# Tuning a minibinder against a nitroreductase domain

The target is a nitroreductase domain-containing protein from Lactobacillaceae. Its binding site spans helices and loops, mixing aromatic patches with charged side chains.

Target sequence: MDAKEAIINRKAIRQFTDQSIDHQTIVDLLKTAQKAPSWVNAQAGHIYVASGATLEKIRAVHKEAVVNQEKGASDLPVMARTKWPQYSQDNMAEWTQGIAELLGDSWGETFQQAEEALYGAQAVVYLTLPKGYSNWALYDLGAFGEALMVAATAAGLGSMPAYQYIKFPQELRQHLPIPDSEDIIIGIGLGYVNDEAPINQIKAARMPLDEIVTYKD

Starting binder, 67 residues: GFSDLSAKQQKKLFNALVEIAGNVDDFDDESYKGIEAFLKTDPDFPGVELTKKEVYRFFMALDLQID

In silico complex, binder last:
Amino acid sequence: MDAKEAIINRKAIRQFTDQSIDHQTIVDLLKTAQKAPSWVNAQAGHIYVASGATLEKIRAVHKEAVVNQEKGASDLPVMARTKWPQYSQDNMAEWTQGIAELLGDSWGETFQQAEEALYGAQAVVYLTLPKGYSNWALYDLGAFGEALMVAATAAGLGSMPAYQYIKFPQELRQHLPIPDSEDIIIGIGLGYVNDEAPINQIKAARMPLDEIVTYKD
Amino acid sequence: GFSDLSAKQQKKLFNALVEIAGNVDDFDDESYKGIEAFLKTDPDFPGVELTKKEVYRFFMALDLQID
Repeated sequence: MDAKEAIINRKAIRQFTDQSIDHQTIVDLLKTAQKAPSWVNAQAGHIYVASGATLEKIRAVHKEAVVNQEKGASDLPVMARTKWPQYSQDNMAEWTQGIAELLGDSWGETFQQAEEALYGAQAVVYLTLPKGYSNWALYDLGAFGEALMVAATAAGLGSMPAYQYIKFPQELRQHLPIPDSEDIIIGIGLGYVNDEAPINQIKAARMPLDEIVTYKD
Repeated sequence: GFSDLSAKQQKKLFNALVEIAGNVDDFDDESYKGIEAFLKTDPDFPGVELTKKEVYRFFMALDLQID
């Protein structure tokens, strides 16, 4: 798959199959993602991978926390949708509308089940930064994360960048050696796509280019 | 119960949750009182009663998505 094709075909996958991912496949994806640029090549991010038994323990603890309605405690703050610029709020509403139209009356239940299962991911890659990091390091992690997801697509896998993976950082630190000196920024689920799952058919629209791009020759 | 809501009702409830609480992590007893009032007065929700637990679970599943 060429680079353009992989970028275009990458989408958030909310239901994976139960097929495990070979360890070397994950290593190769991470080596590819390391080609992402960073500020003065700082490479400030740390990477933690949960799979197999470790991921199943994390999944079980996550399900219990969600069922018990524990509030999220992510290391990054969450901004209320109403505080975003109006055009961003409109995009969020349009996205929500599309999900409701796609899934119909099963919308809420389908998302609840997916969340409880951490979308069925067979590996989760956690991206972290040392506390006190530059805002440029967040930009750099975004580049790393996108490179990883594009590489996964090119390798015949799917990916899911999700708040649900980093919702309970204390629980994560019970199962992964992530020190308190690091913030857990995002998790990216990996797996083989369940092509039959309706939740994987969500379309994320993009704004017309002339609304976000200004050319000045 | 929640499982009896149509897609249209679910969309309207989610929009009310965003307006009243902002996000799932700020959802509290006052937000829930606002949702109860919304459900009681909105003509699209005749006889609908949802617990705080049901409302929170719905909001939590949908609010913090990346796509």

All structures and binding outcomes here are computed predictions, not laboratory measurements. Each design mutates the current lead, initially the starting binder. In every contact described, the binder residue comes first and its target partners follow.

## A to E at position 7, V to L at position 18

Q: In the binder's first helix, A7 meets target G104 and D105, and V18 rests against R81. Does this design bind better or worse?

A: Worse; predicted binding drops. The binder cannot be placed reliably, so contacts offer no explanation.

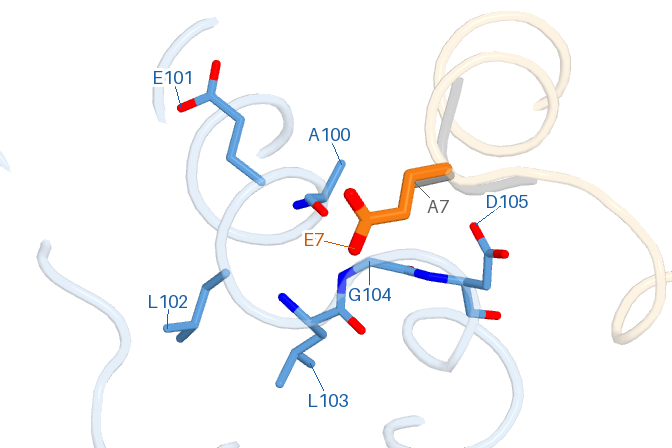
A to E at position 7, overlaid on the earlier pose near target G104 and D105, with the old side chain gray, the new orange and target residues blue. Only one of the repeated predictions is pictured each time, with dashes for its possible hydrogen bonds; some don't hold up in repeat predictions, and the text doesn't count them.

## S to A at position 6, I to S at position 66

Q: Loop residue S6 grazes D105, while I66 in the tail contacts R14, P161 and A162. Is affinity likely to rise or fall?

A: It is likely to fall. The pose is uncertain, though losing a hydrophobic tail contact could contribute.

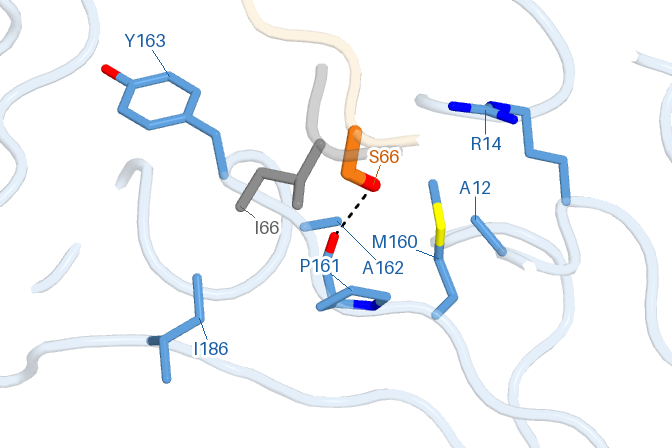
I to S at position 66, near target R14, P161 and A162.

## S to T at position 6, K to L at position 11

Q: S6 grazes D105; K11, in the first helix, hydrogen-bonds to Q97 and touches W107. Is binding diminished?

A: No; predicted binding is greatly enhanced, and this becomes the current lead. T6 stays peripheral, while L11 nestles among T96, Q97, A100 and W107. Leucine plausibly suits this partly nonpolar patch, though neither mutation is tested alone.

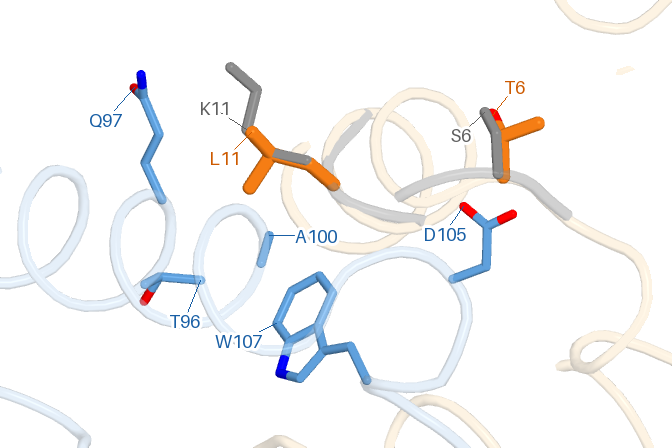
S to T at position 6 and K to L at position 11, near target T96, Q97, D105 and W107.

## V to I at position 18, Q to E at position 65

Q: V18 touches R81; tail residue Q65 hydrogen-bonds to R14 and lies against W95 and F111. Is binding better or worse?

A: Far worse, by prediction. I18 still meets R81 and E65 forms a salt bridge with R14, but binder D25 loses hydrogen bonds. Burying charge beside aromatic rings may cost more than the bridge repays.

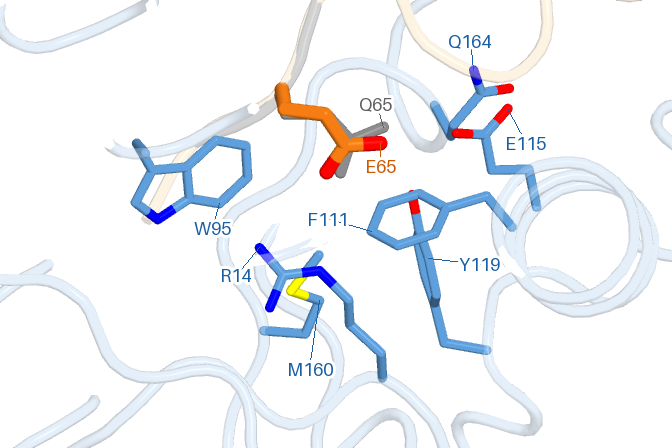
Q to E at position 65, near target R14, W95 and F111.

## T to N at position 6, L to F at position 64

Q: T6 skims D105; tail residue L64 contacts V78 and Y163, its backbone bonding to Q164. Is affinity gained or lost?

A: A loss is predicted. N6 and F64 keep the same partners, leaving the reason unclear.

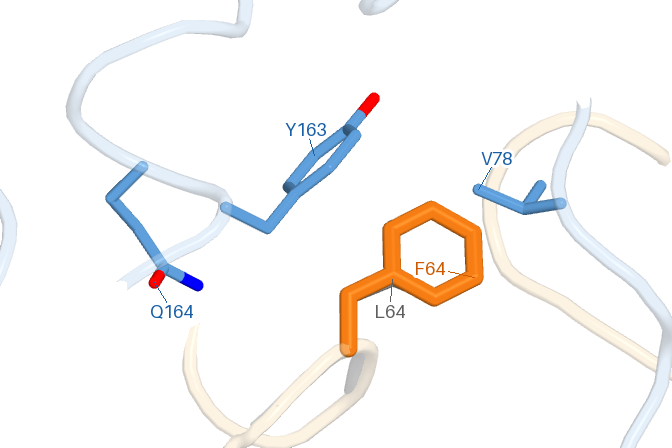
L to F at position 64, near target V78, Y163 and Q164.

## Q to L at position 10, L to N at position 64

Q: Q10, in the first helix, touches W107 and hydrogen-bonds to the backbone of D105 and G108. L64 sits against V78 and Y163. Is binding diminished?

A: Yes, predicted binding is diminished. L10 keeps only W107, and N64 loses V78. Each side chain probably has the wrong polarity for its surroundings.

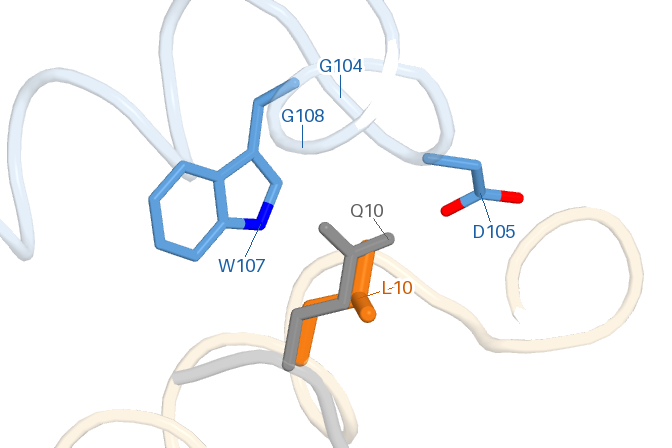
Q to L at position 10, near target D105, W107 and G108.

## K to Y at position 53, L to I at position 64

Q: K53, in the third helix, contacts Q69; L64 meets V78, Y163 and Q164. Does this design bind better or worse?

A: Better; predicted binding improves, and both mutations carry forward. Y53 lies against V67 and Q69, I64 keeps leucine's partners, and binder D25 gains a salt bridge with K167. The ring's broader surface may help.

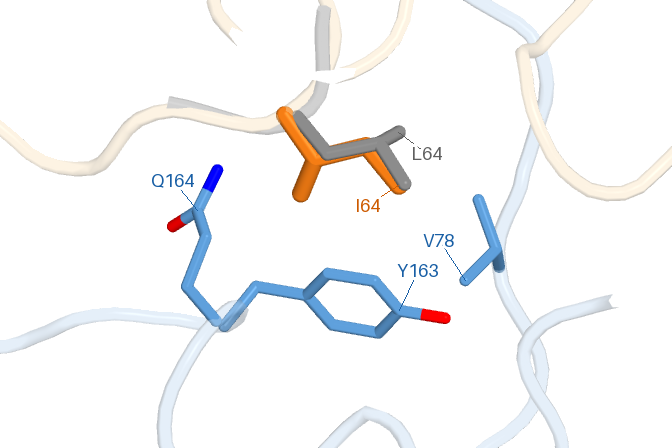
L to I at position 64, near target V78, Y163 and Q164.

## L to F at position 11, D to E at position 63

Q: L11 contacts T96, Q97 and W107; D63, ending the third helix, forms a salt bridge with R81. Should affinity rise or fall?

A: It is expected to fall. F11 loses W107, and E63 holds R81 only through its backbone. Both replacements may be too large to sit as their predecessors do.

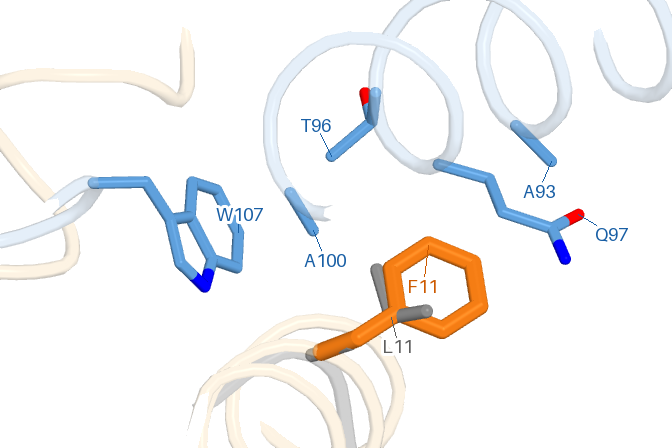
L to F at position 11, near target T96, Q97 and W107.

## Y to I at position 56, A to L at position 61

Q: In the third helix, Y56 touches V66 and Q69 and hydrogen-bonds to the E70 backbone; A61 abuts F111 and Q112. Is binding diminished?

A: Yes, sharply in the prediction. I56 retains only Q69, while L61 additionally reaches G108. Losing tyrosine's ring and hydroxyl, or crowding alanine's space, could be responsible.

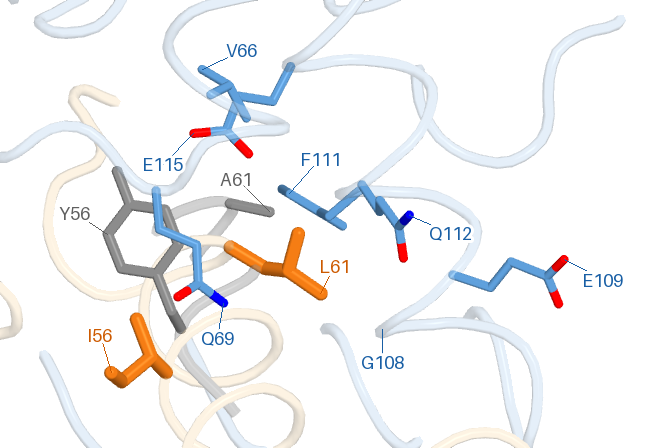
Y to I at position 56 and A to L at position 61, near target V66, Q69, F111 and Q112.

## D to E at position 25, Q to R at position 65

Q: Loop residue D25 bonds to G72, Y163 and K167; Q65 bonds to R14 and Y119 beside W95 and F111. Is binding better or worse?

A: Predicted binding is much worse. E25 keeps its partners, but R65 loses glutamine's and merely brushes Y163. Repulsion from target R14 is a plausible cause.

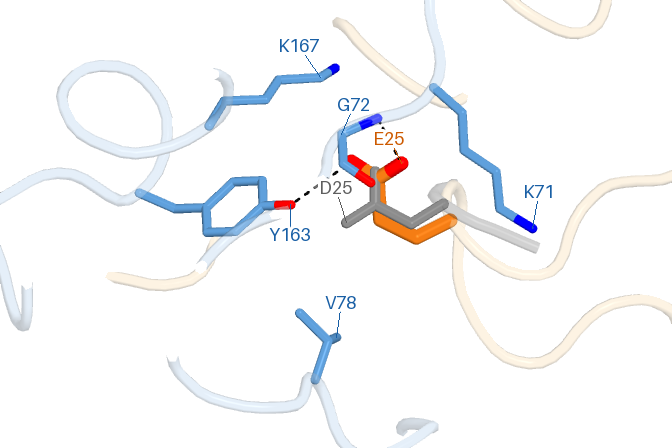
D to E at position 25, near target G72, Y163 and K167.

## R to E at position 57, F to W at position 58

Q: In the third helix, R57 contacts V66 and Q112 and pairs with E115; F58 leans on W107 and G108. Is affinity gained or lost?

A: A large loss is predicted. E57 keeps only Q112, while W58 retains phenylalanine's partners. The reversed charge probably sits poorly near target E115 and E116.

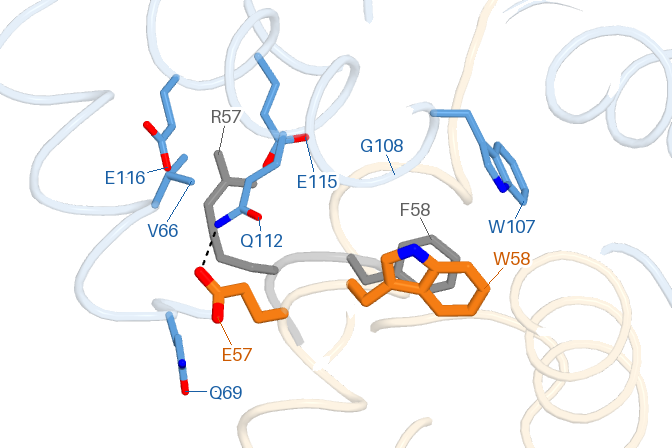
R to E at position 57 and F to W at position 58, near target W107, Q112, E115 and E116.

## F to R at position 2, I to Y at position 64

Q: Near the binder's N-terminus, F2 touches G108; I64 contacts V78, Y163 and Q164. Is binding diminished?

A: Yes, modelled binding falls steeply. R2 finds no lasting partner, and Y64 loses the backbone bond to Q164. Lost nonpolar contact and extra bulk may both matter.

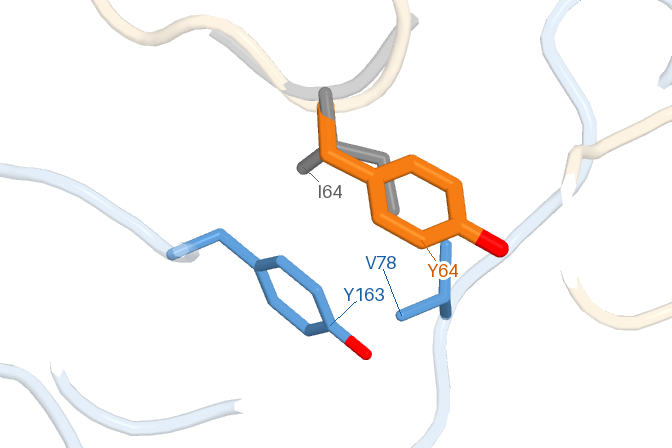
I to Y at position 64, near target V78 and Y163.

## M to N at position 60, L to V at position 62

Q: In the third helix, M60 lies against V66, E115 and K167; L62 contacts R81, W107 and F111. Does this design bind better or worse?

A: Better by prediction, making it the current lead. N60 hydrogen-bonds to E115, Q164 and K167, while V62 keeps W107 and F111. A small amide seems to suit those polar neighbours better than methionine, though valine may also contribute.

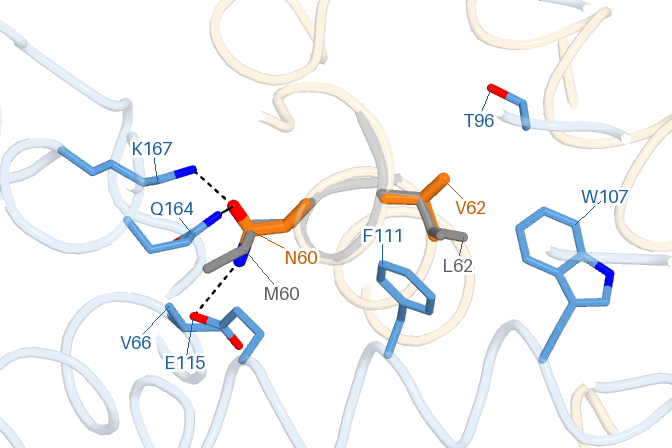
M to N at position 60 and L to V at position 62, near target W107, F111, E115, Q164 and K167.

## N to Y at position 60, I to D at position 66

Q: N60 bonds to E115, Q164 and K167; I66 rests on P161. Should affinity rise or fall?

A: It is expected to fall greatly. Y60 trades that network for an E70 backbone bond and contact with K167 and F168. D66 stays on P161 and adds a backbone bond to R14. The lost network and a charge against proline may both hurt.

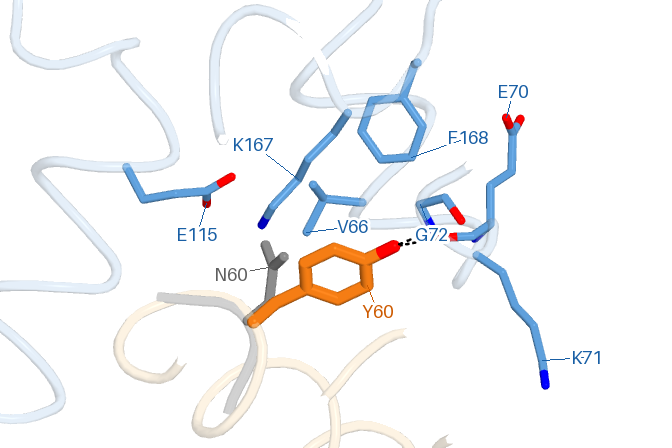
N to Y at position 60, near target E70, E115, K167 and F168.

## F to D at position 14, I to P at position 64

Q: F14, in the first helix, lies against R81 and T96; I64 touches V78 and Y163. Is binding diminished?

A: Yes, computed binding weakens. D14 forms a salt bridge with R81 but leaves T96, and P64 loses V78. The charge pair apparently cannot offset the lost packing.

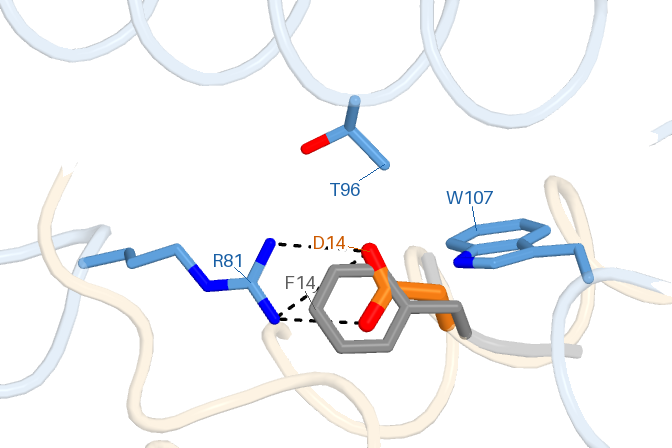
F to D at position 14, near target R81, T96 and W107.

## Q to W at position 10, Y to W at position 56

Q: Q10 hydrogen-bonds to D105, W107 and G108, and Y56 to E70 and K167. Is binding better or worse?

A: Far worse, as modelled. W10 still touches W107 but bonds only to D105; W56 touches V66 and Q69 without tyrosine's hydrogen bonds. Larger rings seem a poor substitute for well-placed polar groups.

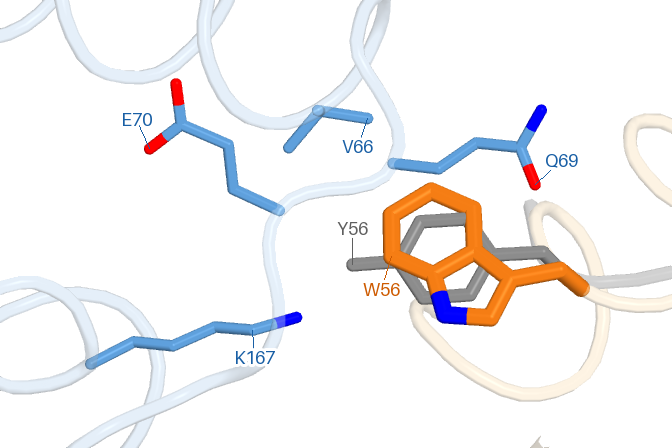
Y to W at position 56, near target V66, Q69, E70 and K167.

## Y to Q at position 53, I to L at position 64

Q: Y53 rests against V67 and Q69, and I64 against V78 and Y163. Is affinity gained or lost?

A: Likely neither; predicted affinity holds, and the current lead stays. Q53 touches Q69 and hydrogen-bonds to the V67 backbone, perhaps compensating for the ring. L64 keeps isoleucine's partners.

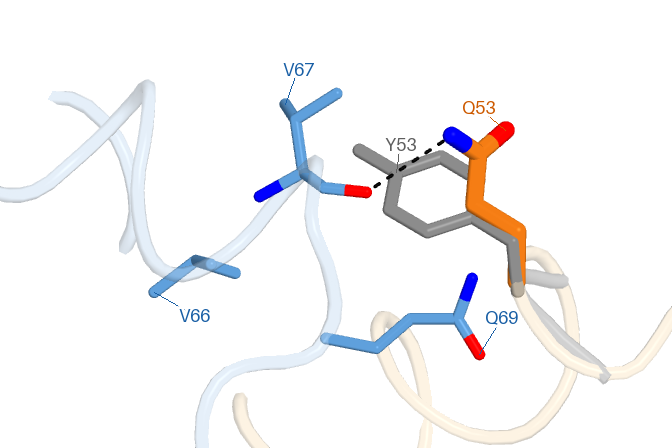
Y to Q at position 53, near target V66, V67 and Q69.

## What this target wants from a binder

The best design carries T6, L11, Y53, N60, V62 and I64, and is predicted to bind far better than the start, with a confidently modelled interface.

Final sequence: GFSDLTAKQQLKLFNALVEIAGNVDDFDDESYKGIEAFLKTDPDFPGVELTKYEVYRFFNAVDIQID

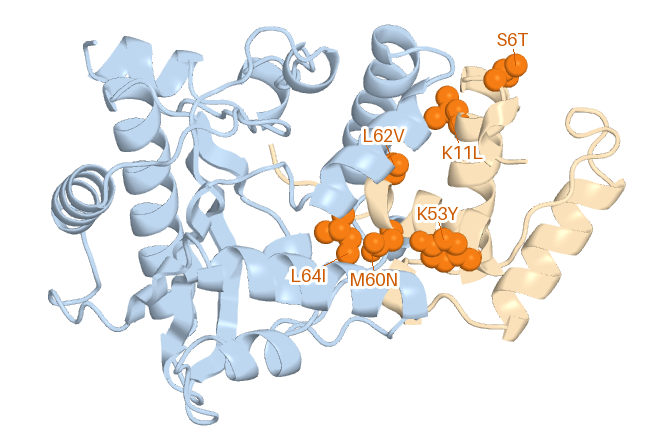
The final complex, with the target pale blue, the binder pale orange and side chains that differ from the start as orange spheres.

Because mutations come in pairs, preferences at single positions are inferences. The predictions favor aliphatic side chains on the target's aromatic patches: binder L11 and V62 by W107, and isoleucine or leucine at position 64 by V78 and Y163. They also favor retaining binder F2, F14, I66 and the small A61.

At polar sites, they favor closely matched partners: binder Q10 for the backbone around W107, Y56 for E70 and K167, N60 for E115, Q164 and K167, and neutral Q65 for R14. Binder R57 complements the acidic E115 and E116, while binder D25, D63 and D67 pair with target K167, R81 and R14 respectively. Position 53 appears to accept tyrosine or glutamine.

The predictions disfavor designs with charge at binder positions 2, 14, 65 or 66, an acid at 57, aromatic rings at 10, 11, 60 or 64, or isoleucine or tryptophan in place of Y56.